Student: The target is 3-dehydroquinate dehydratase from Dyella: MPHSFRLSQGRDLVTIMIIQGPHASAGSLGNDLLSHLQSLAHAAGRTLELCTCGGLRDFVARVRAVKPTTEFMLLDPGDLAQQVQVHPEAGLGDALDKLATPYIEVHDDSDAALEPRDSSHGAPVATIIINGDLATSYQIALGIALRQLDG

The starting design is a 94-residue minibinder: MEEIFRRKFRTDDGVTVEVVLFRKSDGSRRLRIKILFDGQLILIRLHIPKNQRSIFLRFRIPSKDRWLELYIEVRWESEDTPLVLRVKVKLKRR

Folding the sequences together gives this model.
């Protein structure tokens, strides 16, 4: 019905999607960090949206459900990274192998990094790990993503 | 995965940097950069698709009263031979 509303279509597109798993010491991104990341994306002509997940099944489902209009993903599995290694039957590897959207992994603990499949389809554009500094990892990852989208 | 290049160095400012380049069986490459500075560990892994001939990245990492500026440049002459592989680290006051 409102197909003549081209402005809403352009503003409603999710250009960059963050999928965040649980972190033992913190919940979701703080409002200040999320607002800052959204401001950086907006300055580059993109939108940025956060999806938080409570468990591995939910995380995998969100990866599988990414829309074609999403141009880039930031994956922050948090505490789920170690579960992925123990539970390959949950299907994260398969989901990442089939994912057409480029992504970057971010972590605040070098022991928690994902070690995904060796295929080029399943490999992230980058993996950023700064122990104890998730916020800087997100900022670097977003900077890389925005540069990739401009090129 | 085959390691094709490795270098470790320490800057005059006390930043330890290790750079390793790997080649995968599908022809893509992985660049791993590990930085140790002021008790902080920074690990960056980049996936380089088979047909990508250059990478240039620059970013800053805050550390107390300073910025750690990291510059990464890779350009390829051939699949196995980088023409330029440069990783620079600078400390600047905030």
């Amino acid at each position: 019905m409102p197909h003549s509303f081209r402005l809403s279509q352009g503003r409603d597109l999710v250009t960059i999607m963050i999928i965040q798993g649980p972190h033992a010491s913190a919940g979701s991104l703080g409002n200040d960090l999320l607002s800052h990341l959204q401001s950086l994306a907006h300055a580059a002509g993109r939108t940025l949206e956060l999806c938080t997940c409570g468990g591995l099944r939910d995380f995998v489902a969100r990866v599988r459900a990414v829309k074609p209009t999403t141009e880039f993903m930031l994956l922050d599995p948090g505490d789920l990274a170690q579960q992925v290694q123990v539970h390959p039957e949950a299907g994260l590897g398969d989901a990442l192998d089939k994912l057409a959207t480029p992504y970057i992994e971010v972590h605040d603990d070098s022991d928690a990094a994902l070690e995904p499949r060796d295929s080029s389809h399943g490999a992230p554009v980058a993996t950023i790990i700064i122990n104890g500094d998730l916020a800087t990892s997100y900022q670097i990852a977003l900077g890389i993503a925005l540069r990739q989208l401009d090129g | 995965m085959e390691e094709i290049f490795r270098r470790k160095f320490r800057t005059d400012d006390g930043v330890t940097v290790e750079v390793v380049l790997f080649r995968k069986s599908d022809g893509s490459r992985r660049l791993r950069i590990k930085i140790l500075f002021d008790g902080q560990l920074i690990l960056i892994r980049l996936h380089i698709p088979k047909n990508q001939r250059s990478i240039f990245l620059r970013f800053r990492i805050p550390s107390k009263d300073r910025w750690l500026e990291l510059y990464i440049e890779v350009r390829w002459e051939s699949e196995d031979t980088p023409l330029v592989l440069r990783v620079k680290v600078k400390l600047k006051r905030r």

How does it sit on the target?

Tutor: Its fourth strand pairs with a target strand: binder residues Leu41, Leu43, Arg45 and His47 make backbone hydrogen bonds with Asn131, Ile129, Thr127 and Val125, respectively. The binder's fifth strand lies against a helix carrying Thr136, Ile140 and Ile144, and its Lys24 reaches Asp118 in a target loop. All structures and binding effects here come from computation, not measurement.

Student: What happens with tryptophan in place of Leu46 and glutamate in place of Arg58?

Tutor: Leu46 grazes the target's Val125 and Ala126, while Arg58 has no steady contact. Predicted affinity rises sharply, and this mutant becomes the template for further replacements. Trp46 packs against Ala126 and Ile144, Glu58 brushes Arg147, and the binder's Met1 and Ser25 now engage Asp118. The larger ring probably fills space between the target's strand and helix, though removing a positive charge near Arg147 may also help.

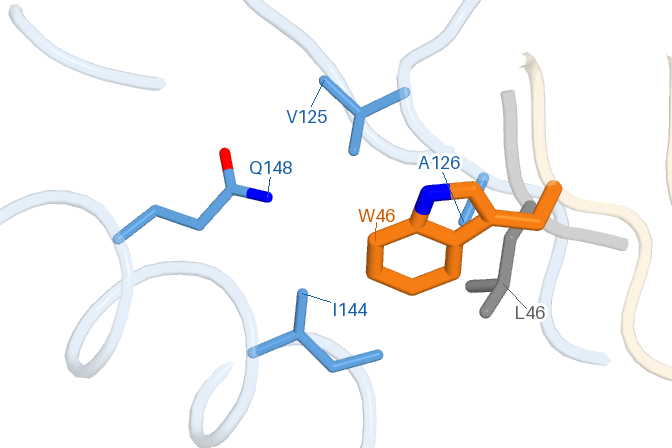
Tryptophan in place of Leu46 near the target's Val125, Ala126 and Ile144, with the old side chain gray, the new one orange and target residues blue. Here and below, any dashes link polar atoms that lie close in one sampled model; the discussion ignores those that don't recur across predictions.

Student: And arginine in place of Ile42, with tyrosine in place of Phe59?

Tutor: Ile42 rests on the target's Ile130, and Phe59 on Ile140. The mutant comes out far behind in the prediction. Both contacts persist, and Tyr59 adds a hydrogen bond to Gln139, but Ser25 loses its bonds to Asp118. Charged or polar groups may suit this hydrophobic patch poorly, though either replacement could be responsible.

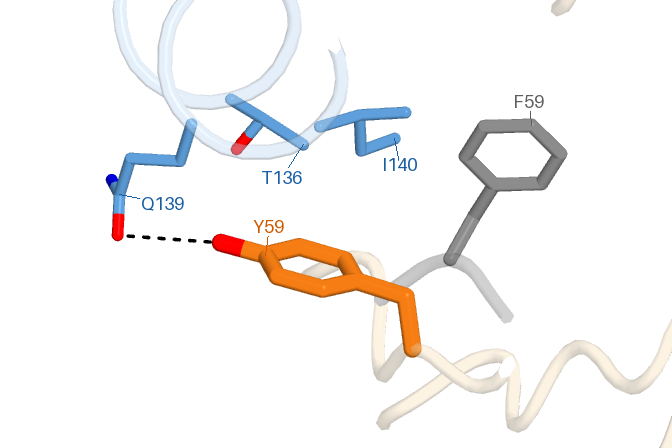
Tyrosine in place of Phe59 near the target's Thr136, Gln139 and Ile140, with the old binder laid onto the new pose.

Student: What about serine in place of Met1, which lies against the target's Asp118?

Tutor: That is predicted to improve binding, so the template takes on Ser1. It hydrogen-bonds to Asp118 through both backbone and side chain. A small hydrogen-bond donor seems a better partner for aspartate than a greasy methionine.

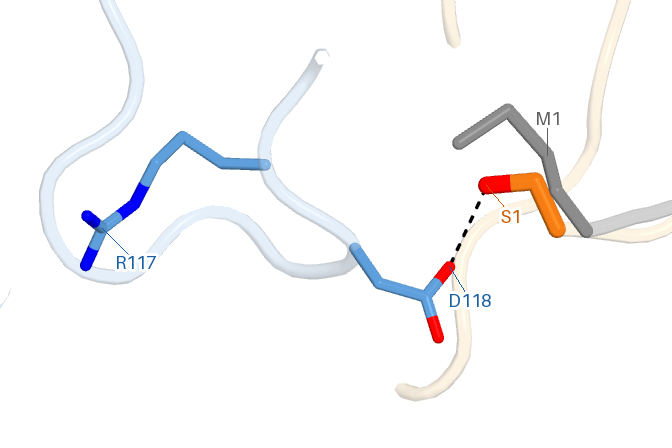
Serine in place of Met1 beside the target's Arg117 and Asp118.

Student: How does tyrosine in place of Lys24 fare with threonine in place of Leu41?

Tutor: Lys24 touches the target's Asp118 and Ser119, and Leu41 both packs and pairs with Asn131. Predicted affinity falls steeply. Tyr24 keeps only Asp118, and Thr41 loses the backbone bond. Glu58 gains a salt bridge to Arg147, but Ser1 and Ser25 lose bonds to Asp118. Loosening both the strand pairing and the loop contacts probably outweighs that gain.

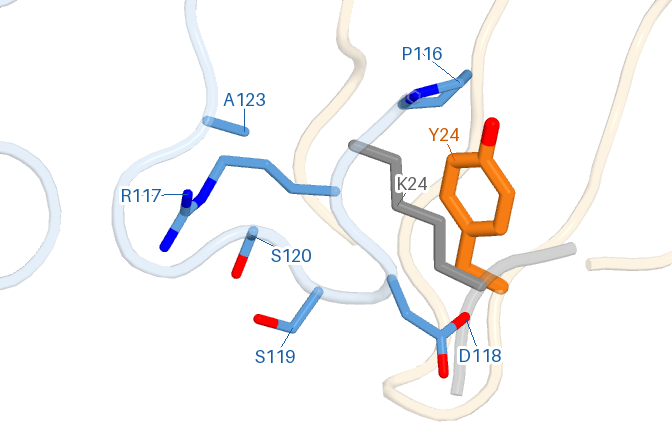
Tyrosine in place of Lys24 by the target's Asp118, Ser119 and Ser120.

Student: Suppose we put tyrosine in place of Gln40 and methionine in place of Ile42.

Tutor: Both original residues lean on the target's Ile130. The pair is predicted to impair binding. Both new residues keep that contact, Met42 also reaches Ile140, and Lys24 bonds to the backbone of Arg117, so the contacts don't explain the decline.

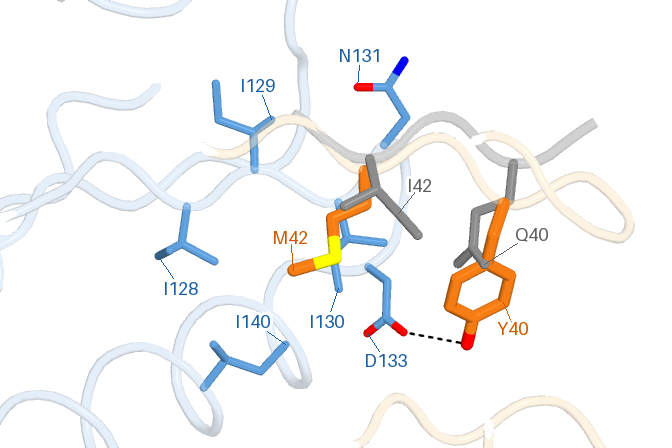
Tyrosine in place of Gln40 and methionine in place of Ile42 near the target's Ile130 and Ile140.

Student: What does isoleucine in place of Leu43 do?

Tutor: Leu43 packs against the target's Ser110 and Ile129, and shares a backbone bond with Ile129. Predicted affinity is essentially unchanged, and the template keeps leucine. Ile43 gives up Ser110 but retains both interactions with Ile129, which suggests those matter more.

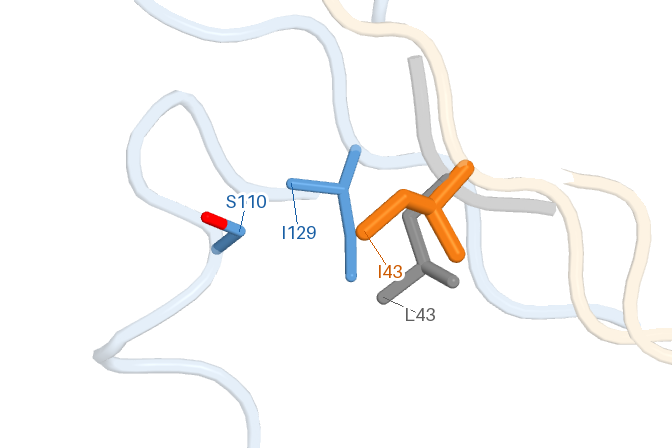
Isoleucine in place of Leu43 beside the target's Ser110 and Ile129.

Student: And histidine in place of Ser1, together with alanine in place of Ile61?

Tutor: Ser1 bonds to the target's Asp118, while Ile61 covers Ile130 and Ile140. This is predicted to destabilize the complex greatly. His1 finds no steady partner, Ala61 only skims Thr136, and Ser25 lets go of Asp118. Lost hydrogen bonds and lost hydrophobic packing could each account for it.

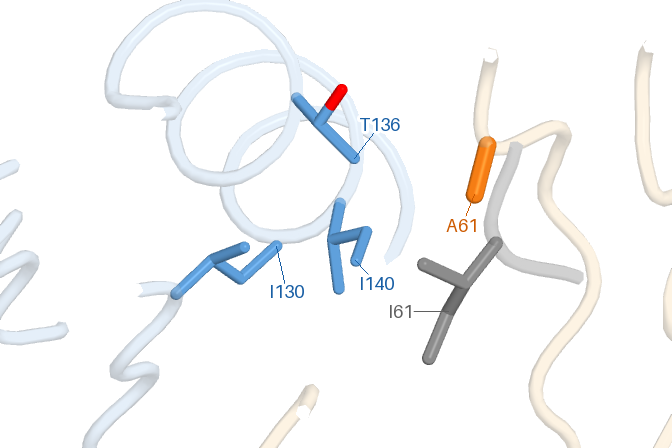
Alanine in place of Ile61 near the target's Ile130, Thr136 and Ile140.

Student: What about glycine in place of Ser28 and glutamine in place of Arg30?

Tutor: Ser28 hydrogen-bonds to the target's Ser120, and Arg30 lies on Pro116. The prediction puts this mutant far behind. Gly28 has no lasting contact, Gln30 hardly reaches Pro116, and the binder's Ser1, Lys24 and Ser25 lose loop contacts too. These residues may support one another in holding that loop.

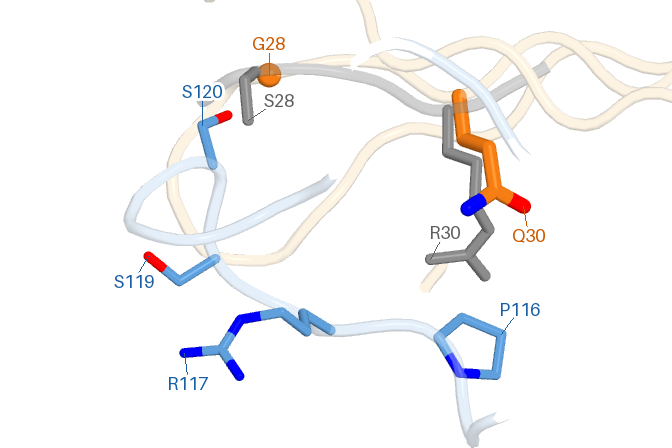
Glycine in place of Ser28 and glutamine in place of Arg30 near the target's Pro116 and Ser120.

Student: What follows from tyrosine in place of Ile44 and leucine in place of Ile61?

Tutor: Ile44 sits on the target's Ile128, and Ile61 on Ile130 and Ile140. Predicted affinity drops heavily, and no reliable binding arrangement emerges, so new contacts can't be read. Tyrosine may be too bulky or polar against Ile128, but Leu61 could contribute.

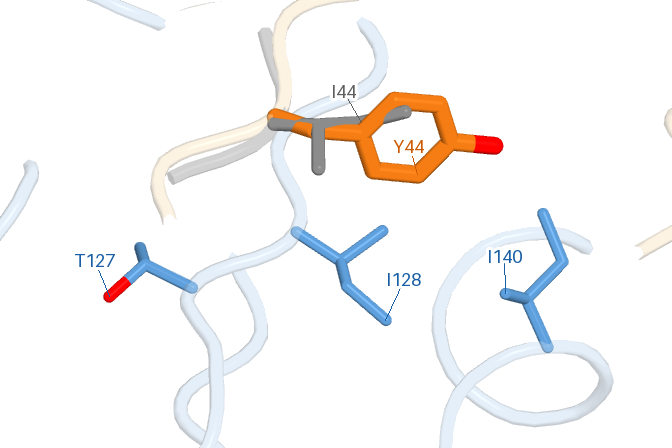
Tyrosine in place of Ile44 near the target's Thr127, Ile128 and Ile140.

Student: What if tyrosine in place of Ile44 comes with histidine in place of Ser28?

Tutor: Those positions meet the target's Ile128 and Ser120, respectively. The combination is predicted to impair binding severely, again leaving the binder's placement uncertain. Tyr44 is common to both mutants and so is the likelier cause, although it never appears alone.

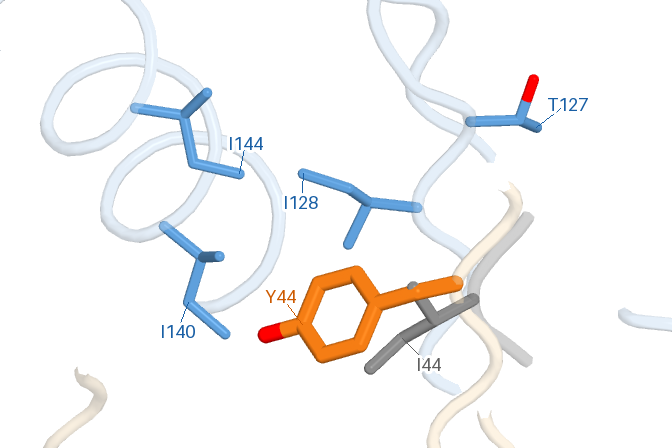
Tyrosine in place of Ile44 near the target's Ile128, Ile140 and Ile144.

Student: How about leucine in place of His47?

Tutor: His47 packs on the target's Ser120 and pairs with the backbone of Val125. This single replacement is predicted to destabilize the complex badly, with no trustworthy pose. Leucine could in principle make the same backbone bond, so histidine's flat, polar ring probably matters beside the target loop.

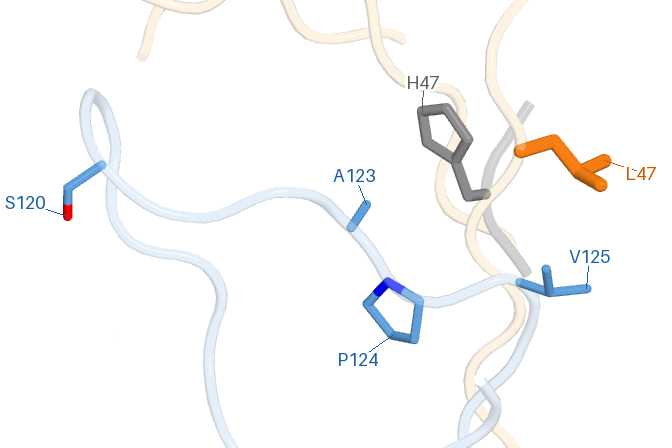
Leucine in place of His47 near the target's Ser120, Ala123 and Val125.

Student: And lysine in place of Ser28, with alanine in place of Leu43?

Tutor: Ser28 bonds to the target's Ser120, and Leu43 touches Ser110 and Ile129. The mutant comes out behind in the prediction. Lys28 merely brushes the loop, and Ala43 keeps its backbone bond but loses the packing. Gln40 gains a hydrogen bond to Asp133, while Ser1 and Lys24 lose Asp118. Either the weaker loop hold or the uncovered Ile129 may be the cost.

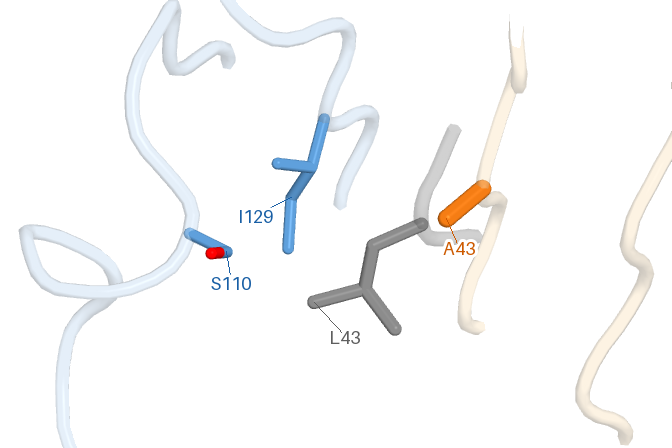
Alanine in place of Leu43 beside the target's Ser110 and Ile129.

Student: What happens with leucine in place of both Lys24 and His47?

Tutor: Lys24 lies along the target's Asp118 and Ser119, and His47 meets Ser120 and Val125. There is a large fall in predicted affinity, and no dependable pose. Leu47 does that by itself, so this says little about Leu24.

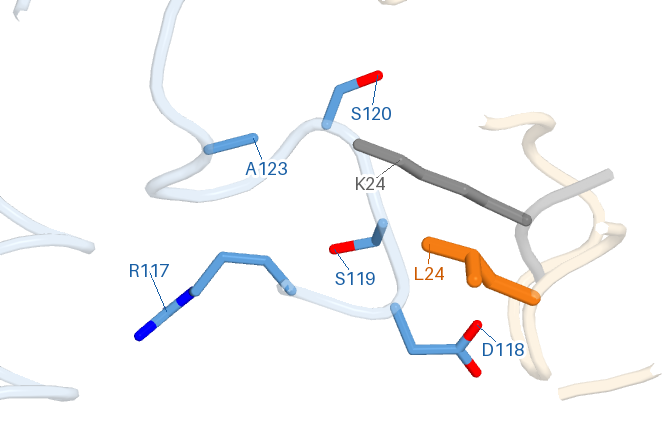
Leucine in place of Lys24 near the target's Asp118 and Ser119, with the mutant laid onto the earlier design's pose.

Student: And leucine in place of Lys24, with valine in place of Leu85?

Tutor: Lys24 has those same loop contacts, while Leu85 has no steady contact with the target. The pair is predicted to stabilize the complex, and both replacements enter the template. Leu24 still packs on Asp118 and Ser119, so a positive charge appears unnecessary here. Arg30 gains a hydrogen bond to the backbone of Arg117, and Ser1 loses its side-chain bond to Asp118. Val85 stays off the interface but could act through the fold, so neither replacement gets sole credit.

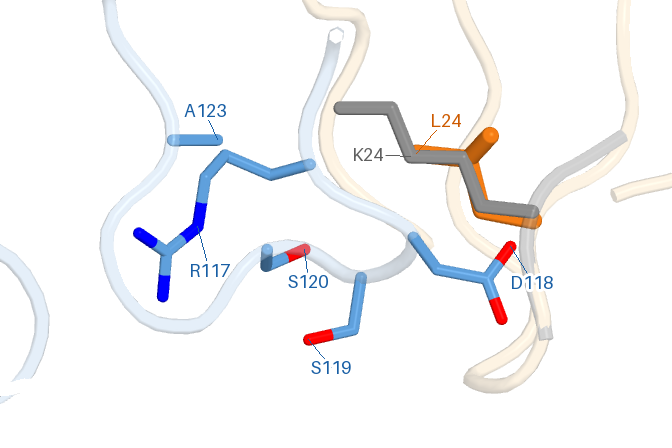
Leucine in place of Lys24 beside the target's Arg117, Asp118 and Ser119.

Student: What about leucine in place of both Arg23 and His47?

Tutor: Arg23 has no regular target partner. In this template, His47 hydrogen-bonds to the target's Ser120, packs on it and Ala123, and pairs with Val125. The mutant is predicted to impair binding greatly, and its pose is unresolved. As with every Leu47 mutant, losing histidine is the likely reason, and it masks any effect of Leu23.

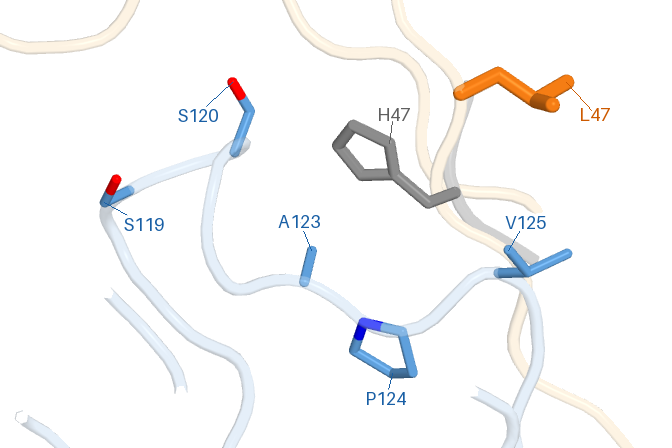
Leucine in place of His47 near the target's Ser120, Ala123 and Val125.

Student: Which design is best overall?

Tutor: The template carrying Ser1, Leu24, Trp46, Glu58 and Val85 comes out far ahead of the start in the prediction, with a confidently modelled interface: SEEIFRRKFRTDDGVTVEVVLFRLSDGSRRLRIKILFDGQLILIRWHIPKNQRSIFLEFRIPSKDRWLELYIEVRWESEDTPLVVRVKVKLKRR

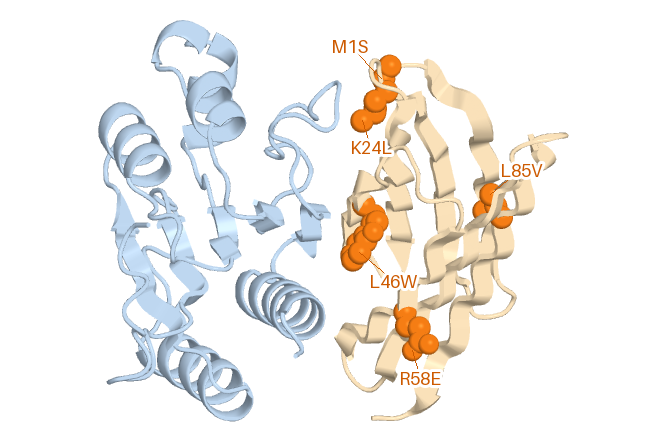
The whole final complex, with the target pale blue, the binder pale orange and side chains that differ from the start as orange spheres.

Student: So what does this target want from a binder?

Tutor: The predictions favor a strand paired with the target from Val125 to Asn131, through binder positions 41, 43, 45 and 47, with leucine or isoleucine at 43. They favor hydrophobic cover for the target's Ile128, Ile130, Ile140 and Ile144, supplied by the binder's Ile42, Ile44, Ile61 and large Trp46. The target loop from Pro116 to Ser120 suits hydrogen-bonding partners: small serines at binder positions 1, 25 and 28, plus Arg30 and His47, with Leu24 packing alongside.

The clearest thing to avoid is leucine at 47. With less certainty, since these replacements come in pairs, the predictions also disfavor tyrosine at 44, arginine at 42, threonine at 41, alanine at 43 or 61, and giving up Ser28. Added contacts elsewhere tend not to pay when the hold on that target loop weakens.